# Side-chain swaps in a nanobody against a cyanobacterial integrase

The target is an integrase/recombinase from Cyanophyceae.

Target sequence: MKVNRHGRAKILTLQEIQLIFNQGFQNGRDRTIFGVCLFSACRIRECCTLFTQDIYTPKGNVRPRLVIRKANTKGKLATRSIPVIEDLRRLLVEYYPMAGDVYLFPGRSDGHISEDSAARILRTACKQVEIIGVSTHSFG

Starting nanobody, numbered sequentially along the chain: QVQLVESGGGLVQPGRSLRLSCAASGYTRSLLYMAWYRQAPGKQRELVASIGLLGSTKYADSVKGRFTISRDNGKNTVYLQMNSLKPEDTAVYYCNVGDGDYWGQGTQVTVSS

Backbone model:
Amino acid sequence: MKVNRHGRAKILTLQEIQLIFNQGFQNGRDRTIFGVCLFSACRIRECCTLFTQDIYTPKGNVRPRLVIRKANTKGKLATRSIPVIEDLRRLLVEYYPMAGDVYLFPGRSDGHISEDSAARILRTACKQVEIIGVSTHSFG
Amino acid sequence: QVQLVESGGGLVQPGRSLRLSCAASGYTRSLLYMAWYRQAPGKQRELVASIGLLGSTKYADSVKGRFTISRDNGKNTVYLQMNSLKPEDTAVYYCNVGDGDYWGQGTQVTVSS
Repeated sequence: MKVNRHGRAKILTLQEIQLIFNQGFQNGRDRTIFGVCLFSACRIRECCTLFTQDIYTPKGNVRPRLVIRKANTKGKLATRSIPVIEDLRRLLVEYYPMAGDVYLFPGRSDGHISEDSAARILRTACKQVEIIGVSTHSFG
Repeated sequence: QVQLVESGGGLVQPGRSLRLSCAASGYTRSLLYMAWYRQAPGKQRELVASIGLLGSTKYADSVKGRFTISRDNGKNTVYLQMNSLKPEDTAVYYCNVGDGDYWGQGTQVTVSS
């Protein structure tokens, strides 16, 4: 039986977001996962499945625009092209050595980080800074 | 929807300082990026400085070392500290959020003897 665990995700203030990023996340990968979600307004599944080649050029430079891919209701592949603002660019520059060959955020056995792992990362970061009621929907 | 209120402009002598403020109201993914632009008579509006939520900044070359952008996220306010003002800094200064989506009404800065 699938338990519906939604509640309304907490709407984060700018101060809370800043605190989570500066003192909650424990490493650059974790900050970068949620930086992409925040600055591109994409869902956590979209962030978890990003391809390295869509973010970085072959030389390892951060692309000036982020392409987010998803199917639309007509079955066509829809894309959004999001400018990479300076906060996000700096996260991605620092992250590059950790990027996977295929997936931007590698996972253990299936190639990319799972949504459950991302949710646990966020919960841990929020516990560190004593903020409750946050879910991955608070970012995307 | 975002409302923006600039303040702090005025007439000052060269070499003096001013501090501009822009208070934002309304909801708020638009405030991940905040900026100051200026427009002198007969010139195009130009970026002066910008600041991201996570602390990144950019400055026009003409103001580097003299101007400092900052933000107070508890007050949803962006500031521009303008030191060592020059007559060439004379312009209307505009607050901008949402990467061009929302603009304030502007505040006049005039630097003259």

All structures and binding outcomes described here come from computation, not measurement.

## Trial 1: Y27->I + R29->W + K58->N

In the binder's CDR1, Y27 has no stable partner, while R29 rests against target A41 and hydrogen-bonds to the backbone of target L38. In CDR2, K58 touches target E86. The triple swap comes out behind in the prediction, so the starting design remains the running best. W29 touches L38 without the hydrogen bond, N58 only grazes E86, and I27 finds no steady contact. The lost bond may matter, but no swap is tested separately.

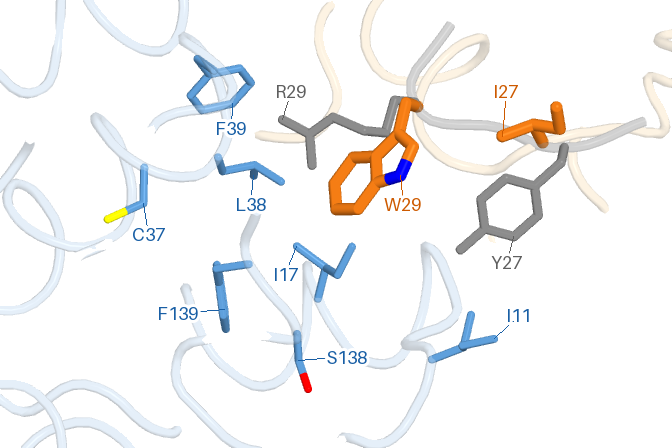
R29->W + Y27->I near target I11, L38 and F39, with old side chains gray, new ones orange and target residues blue. The close-ups each come from a single predicted structure, whose polar contacts are dashed; some don't hold up in repeat predictions, and the text doesn't count them.

## Trial 2: S56->A

Binder S56, in CDR2, lies against target helix residues E86, D87 and R90, hydrogen-bonding to D87 through both backbone and hydroxyl. Alanine is predicted to be harmless, but brings no gain and is not kept. It preserves the packing and the backbone bond, suggesting that the hydroxyl is dispensable.

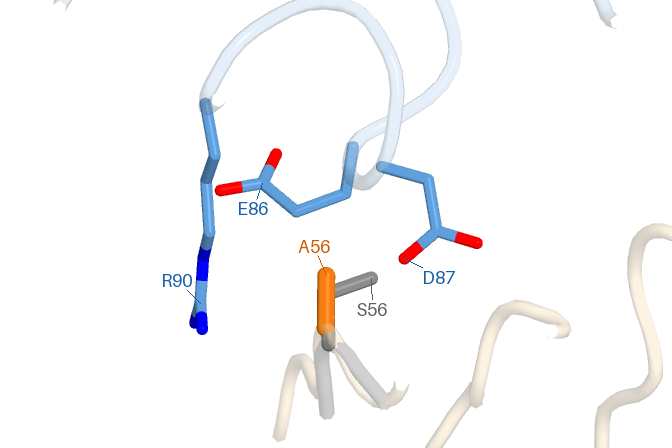
S56->A beside target E86, D87 and R90.

## Trial 3: Y27->L

Binder Y27, which lacks a consistent target contact, becomes leucine. Predicted binding is essentially unchanged, and tyrosine stays. Leucine does not engage the target either, which probably explains the indifference.

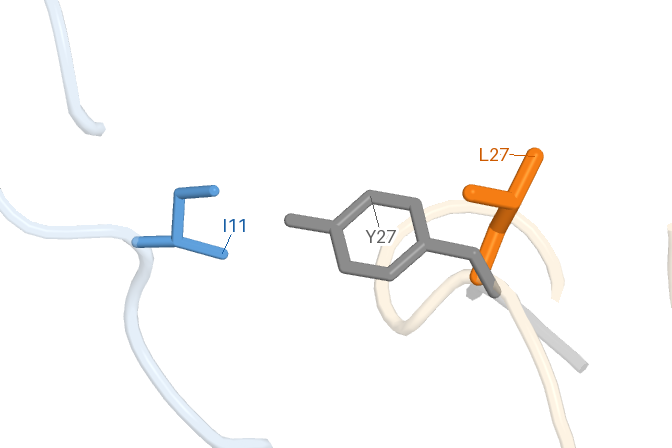
Y27->L with target I11.

## Trial 4: G55->Y + S56->R

In CDR2, G55 skims target D87 and R90, while S56 bonds to D87. Enlarging both is predicted to diminish binding sharply, and neither swap is kept. No reliable pose emerges. Crowding against the target helix is plausible, though there are no contacts to confirm it.

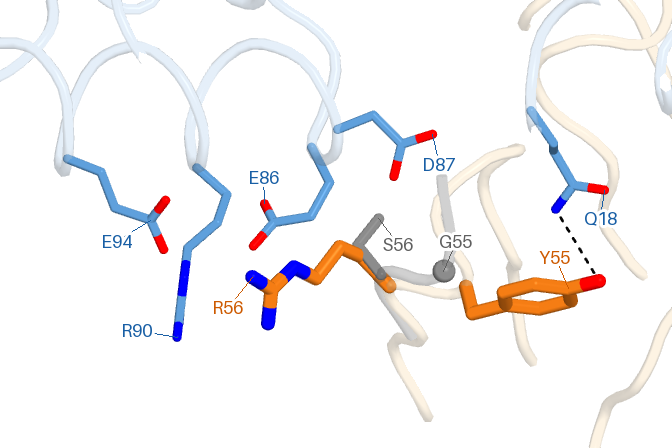
G55->Y + S56->R with target E86, D87 and R90.

## Trial 5: K58->Q

Binder K58 leans on target E86, and glutamine removes its positive charge. The swap is expected to leave affinity about level and is not adopted. Q58 still meets E86, so charge attraction seems to add little here.

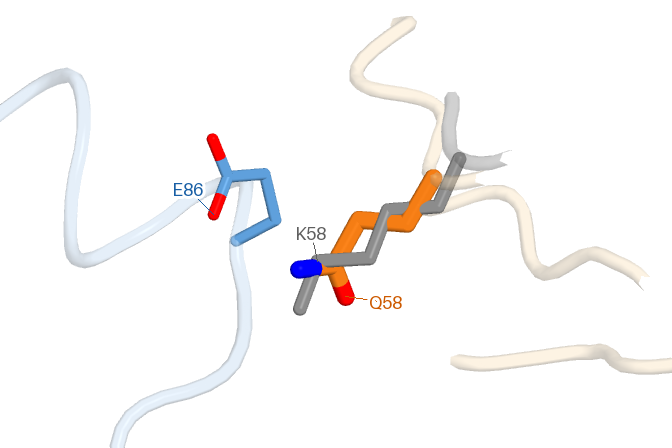
K58->Q next to target E86.

## Trial 6: G52->E

G52 in CDR2 has no side chain and only brushes target D87. Glutamate is predicted to boost binding, and this design becomes the running best. E52 lies along target I85, E86 and D87 and hydrogen-bonds to the backbone of the latter two, while binder S56 loses contact with target R90. An acid close to D87 risks repulsion, but a carboxylate is a good acceptor for backbone NH groups. Those bonds and the added packing probably outweigh the cost.

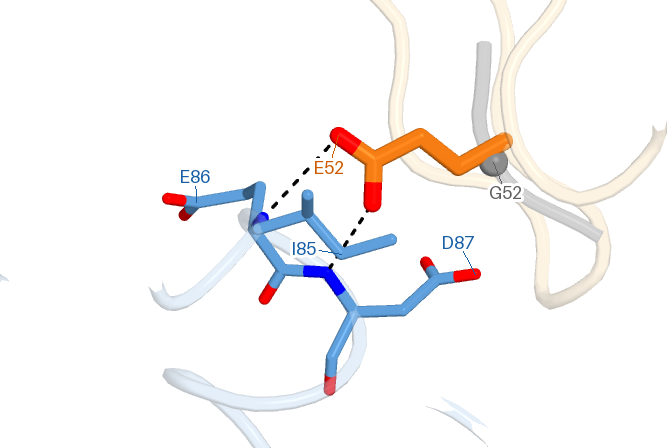
G52->E alongside target I85, E86 and D87.

## Trial 7: L31->F

L31 in CDR1 makes a hydrophobic contact with L14 on a target helix. Phenylalanine comes out far behind in the prediction, so leucine stays. The variant cannot be placed with confidence. A larger, rigid ring may fit this spot less readily than leucine does.

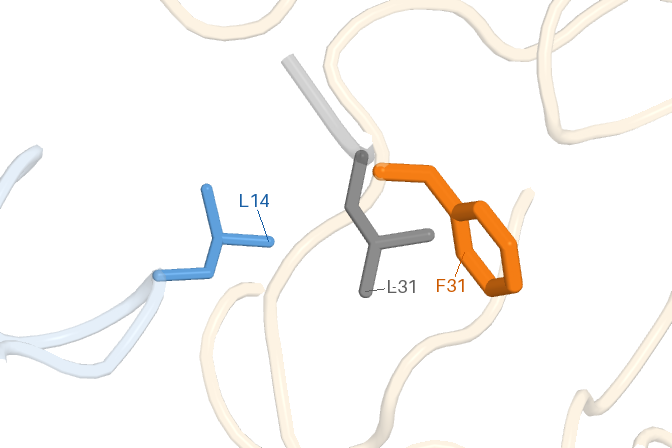
L31->F with target L14.

## Trial 8: L54->Y

Binder L54, in CDR2, nestles against target F21, F39 and D87, and its backbone bonds to D87. Tyrosine is expected to reduce affinity greatly and is dropped. With no dependable pose, the cause is uncertain, but the space by the two phenylalanines may not admit a longer side chain with a polar tip.

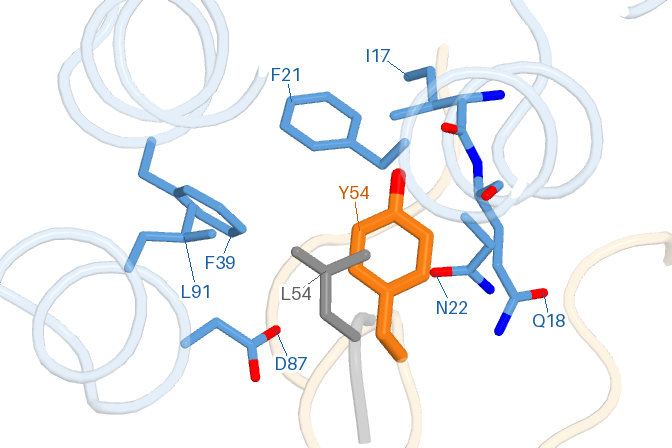
L54->Y, overlaid on the earlier design's pose, near target F21, F39 and D87.

## Trial 9: R29->N + L53->Y + G55->S

Binder R29 now bonds to the target backbone at L38 and F139. L53, in CDR2, contacts target L14 and I17 and makes backbone bonds to Q18 and D87, while binder G55 grazes D87. Together the swaps are predicted to be very harmful, and the running best stands. The binding geometry is unresolved, and the loss cannot be assigned to any one swap.

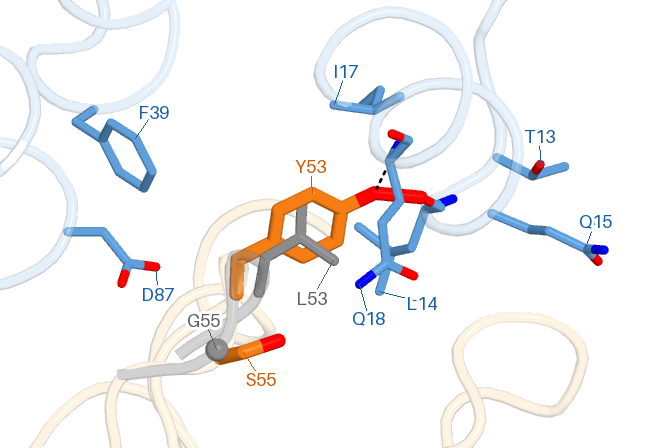
L53->Y + G55->S with target L14, I17, Q18 and D87.

## Trial 10: L53->A + S56->G

Both swaps trim CDR2, where L53 covers target L14 and I17 and S56 meets target E86 and D87. The pair falls far behind in the prediction and is discarded. Both positions keep their backbone bonds but lose their packing, and binder L31 and framework N73 let go of L14. New contacts from binder G55 to D87 and R71 to L14 do not compensate. Lost hydrophobic contact is a likely cause, though glycine's flexibility could contribute.

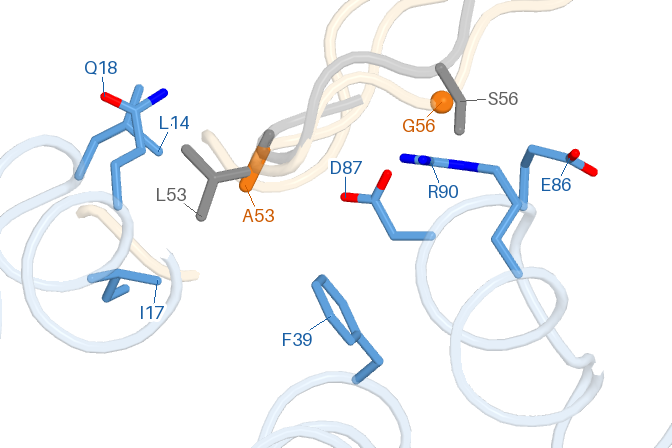
L53->A + S56->G near target L14, I17, E86 and D87.

## Trial 11: Y27->L + L31->F

Two earlier CDR1 swaps are combined. In the running best, Y27 just reaches target I11 and L31 sits against target L14. The combination is predicted to diminish binding and is not kept. F31 does contact L14 this time, while L27 has no stable partner, so merely touching L14 seems insufficient. The contacts do not explain why the loss is milder than with L31->F alone.

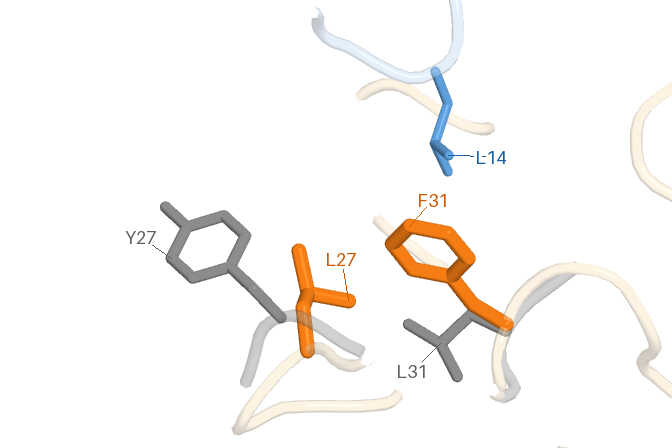
Y27->L + L31->F near target L14, with the old binder overlaid on the new pose.

## Trial 12: E52->K

Binder E52 bonds to the backbone of target E86 and D87, and lysine reverses its charge. This swap is expected to reduce affinity severely, so glutamate remains. No trustworthy pose is found. Although lysine complements the charge of two acidic residues, its side chain cannot accept hydrogen bonds, which suggests that backbone recognition matters more here than charge.

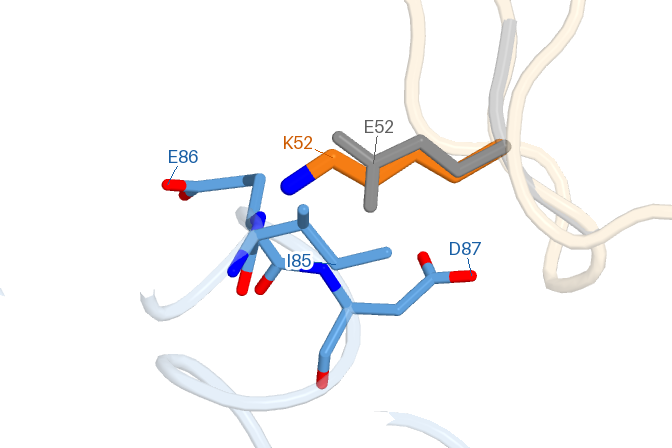
E52->K, overlaid on the earlier design's pose, beside target I85, E86 and D87.

## Trial 13: L31->A

Binder L31, a partner of target L14, is shortened to alanine. The change is predicted to be harmful, and leucine is retained. A31 scarcely reaches L14. Taken with the phenylalanine trials, this points to a preference for a medium-sized hydrophobic side chain.

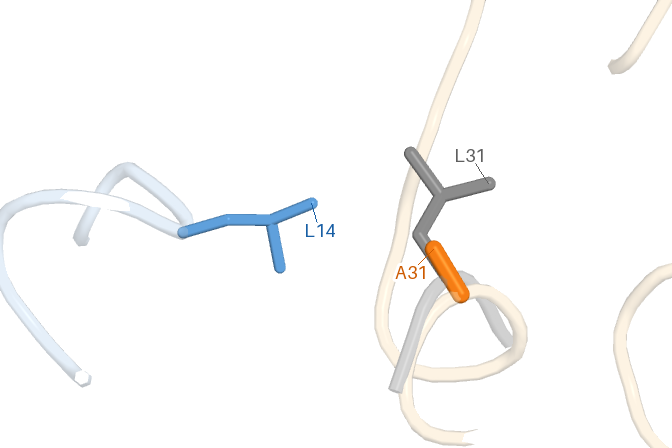
L31->A opposite target L14.

## Trial 14: L32->F + L53->V

L32 in CDR1 contacts target L38 and F39, while L53 in CDR2 contacts target L14 and I17. The double swap comes out ahead in the prediction and becomes the running best. F32 spans all four target residues. V53 now meets F39, keeping its backbone bond to D87 but losing the one to Q18. The ring appears to take over surface that the smaller valine vacates, although neither swap is tested alone.

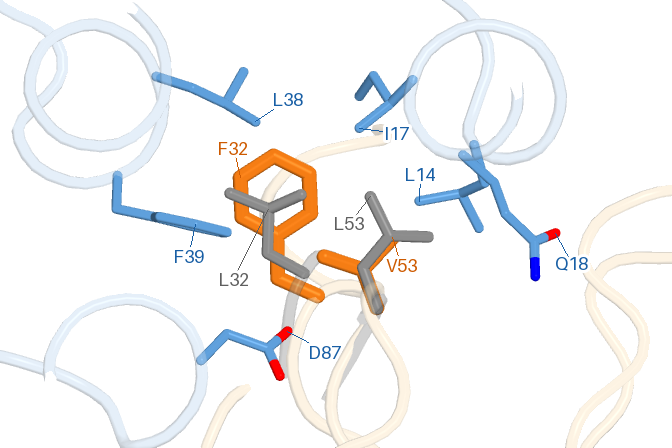
L32->F + L53->V among target L14, I17, L38 and F39.

## Trial 15: S56->A

In the new running best, S56 touches target E86, D87 and R90, and its hydroxyl bonds to D87. Alanine is again predicted to be harmless without helping, so serine stays. The packing and backbone bond persist, and binder G55 adds a backbone bond to D87. The hydroxyl once more appears optional.

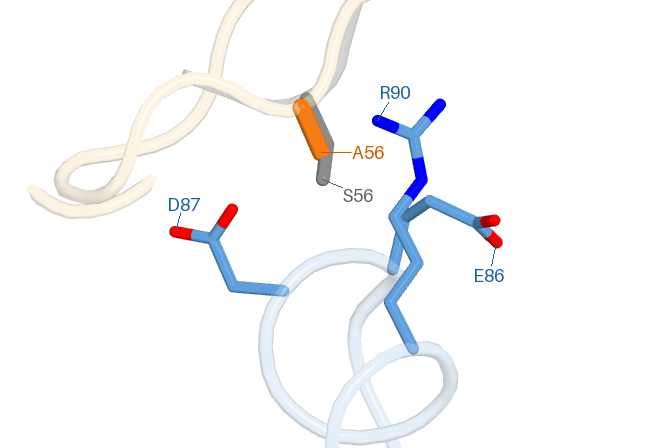
S56->A with target E86, D87 and R90.

## Trial 16: Y33->E + V53->I + D99->S

Binder V53 rests on target F39, whereas Y33 in CDR1 and D99 in CDR3 have no lasting target contacts. The three swaps are expected to enhance affinity, and all enter the running best. I53 keeps F39 and also reaches target L14 and I17, while binder N73 gains packing against target Q18. E33 only skims target I85, and S99 remains unengaged. Isoleucine's extra carbon is the most visible explanation, but its share of the gain is not isolated.

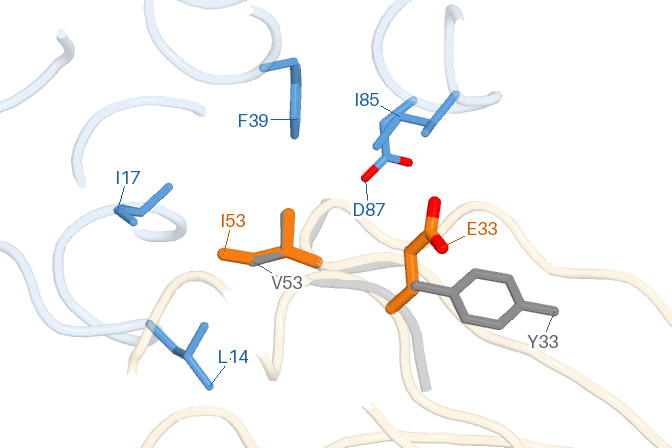
Y33->E + V53->I near target L14, I17, F39 and I85.

## Trial 17: S56->N

Binder S56 lies against target E86 and D87 and hydrogen-bonds to D87. With asparagine, the design comes out behind in the prediction, and serine is kept. N56 retains the backbone bond and gains a bond to target R90, but gives up its packing and side-chain bond with D87. Binder N73 also loses its packing on Q18. Since alanine is tolerated, a poorer fit of the larger side chain is a likelier cause than the missing hydroxyl.

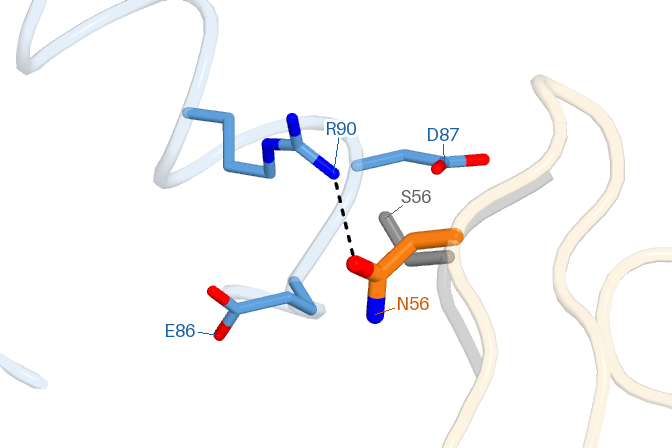
S56->N beside target E86, D87 and R90.

## What this target wants from a binder

The best design overall comes from trial 16 and carries L32->F + Y33->E + G52->E + L53->I + D99->S. It comes out far ahead of the start in the prediction, with a confidently modelled interface.

Final sequence: QVQLVESGGGLVQPGRSLRLSCAASGYTRSLFEMAWYRQAPGKQRELVASIEILGSTKYADSVKGRFTISRDNGKNTVYLQMNSLKPEDTAVYYCNVGSGDYWGQGTQVTVSS

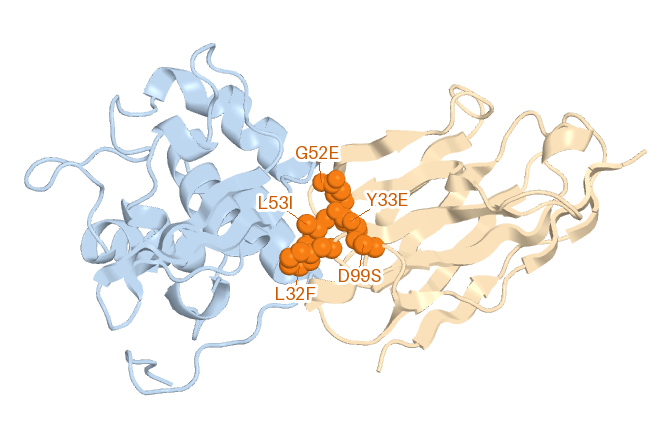
The final complex, with the target pale blue, the binder pale orange and side chains that differ from the start as orange spheres.

The predictions favor closely fitted hydrophobic side chains over target L14, I17, F21, L38 and F39. On the binder, that means leucine at 31 and 54, and phenylalanine at 32 paired with a branched aliphatic residue at 53, which is isoleucine in the best design.

They also favor hydrogen bonds involving backbone atoms. Binder E52 engages the target backbone at E86 and D87, R29 at L38 and F139, and T28 at L12. In turn, the binder backbone at 53, 54 and 56 bonds to target D87. Framework N73 adds a side-chain bond to target Q18. Position 56 suits a small residue, serine or alanine, while 27 tolerates leucine and 58 glutamine.

The predictions disfavor lysine at binder position 52, tyrosine at 54, asparagine at 56, and phenylalanine or alanine at 31. Replacing R29 or G55, or placing alanine or tyrosine at 53, fares poorly too, but these changes appear only in combinations, so their individual costs are uncertain.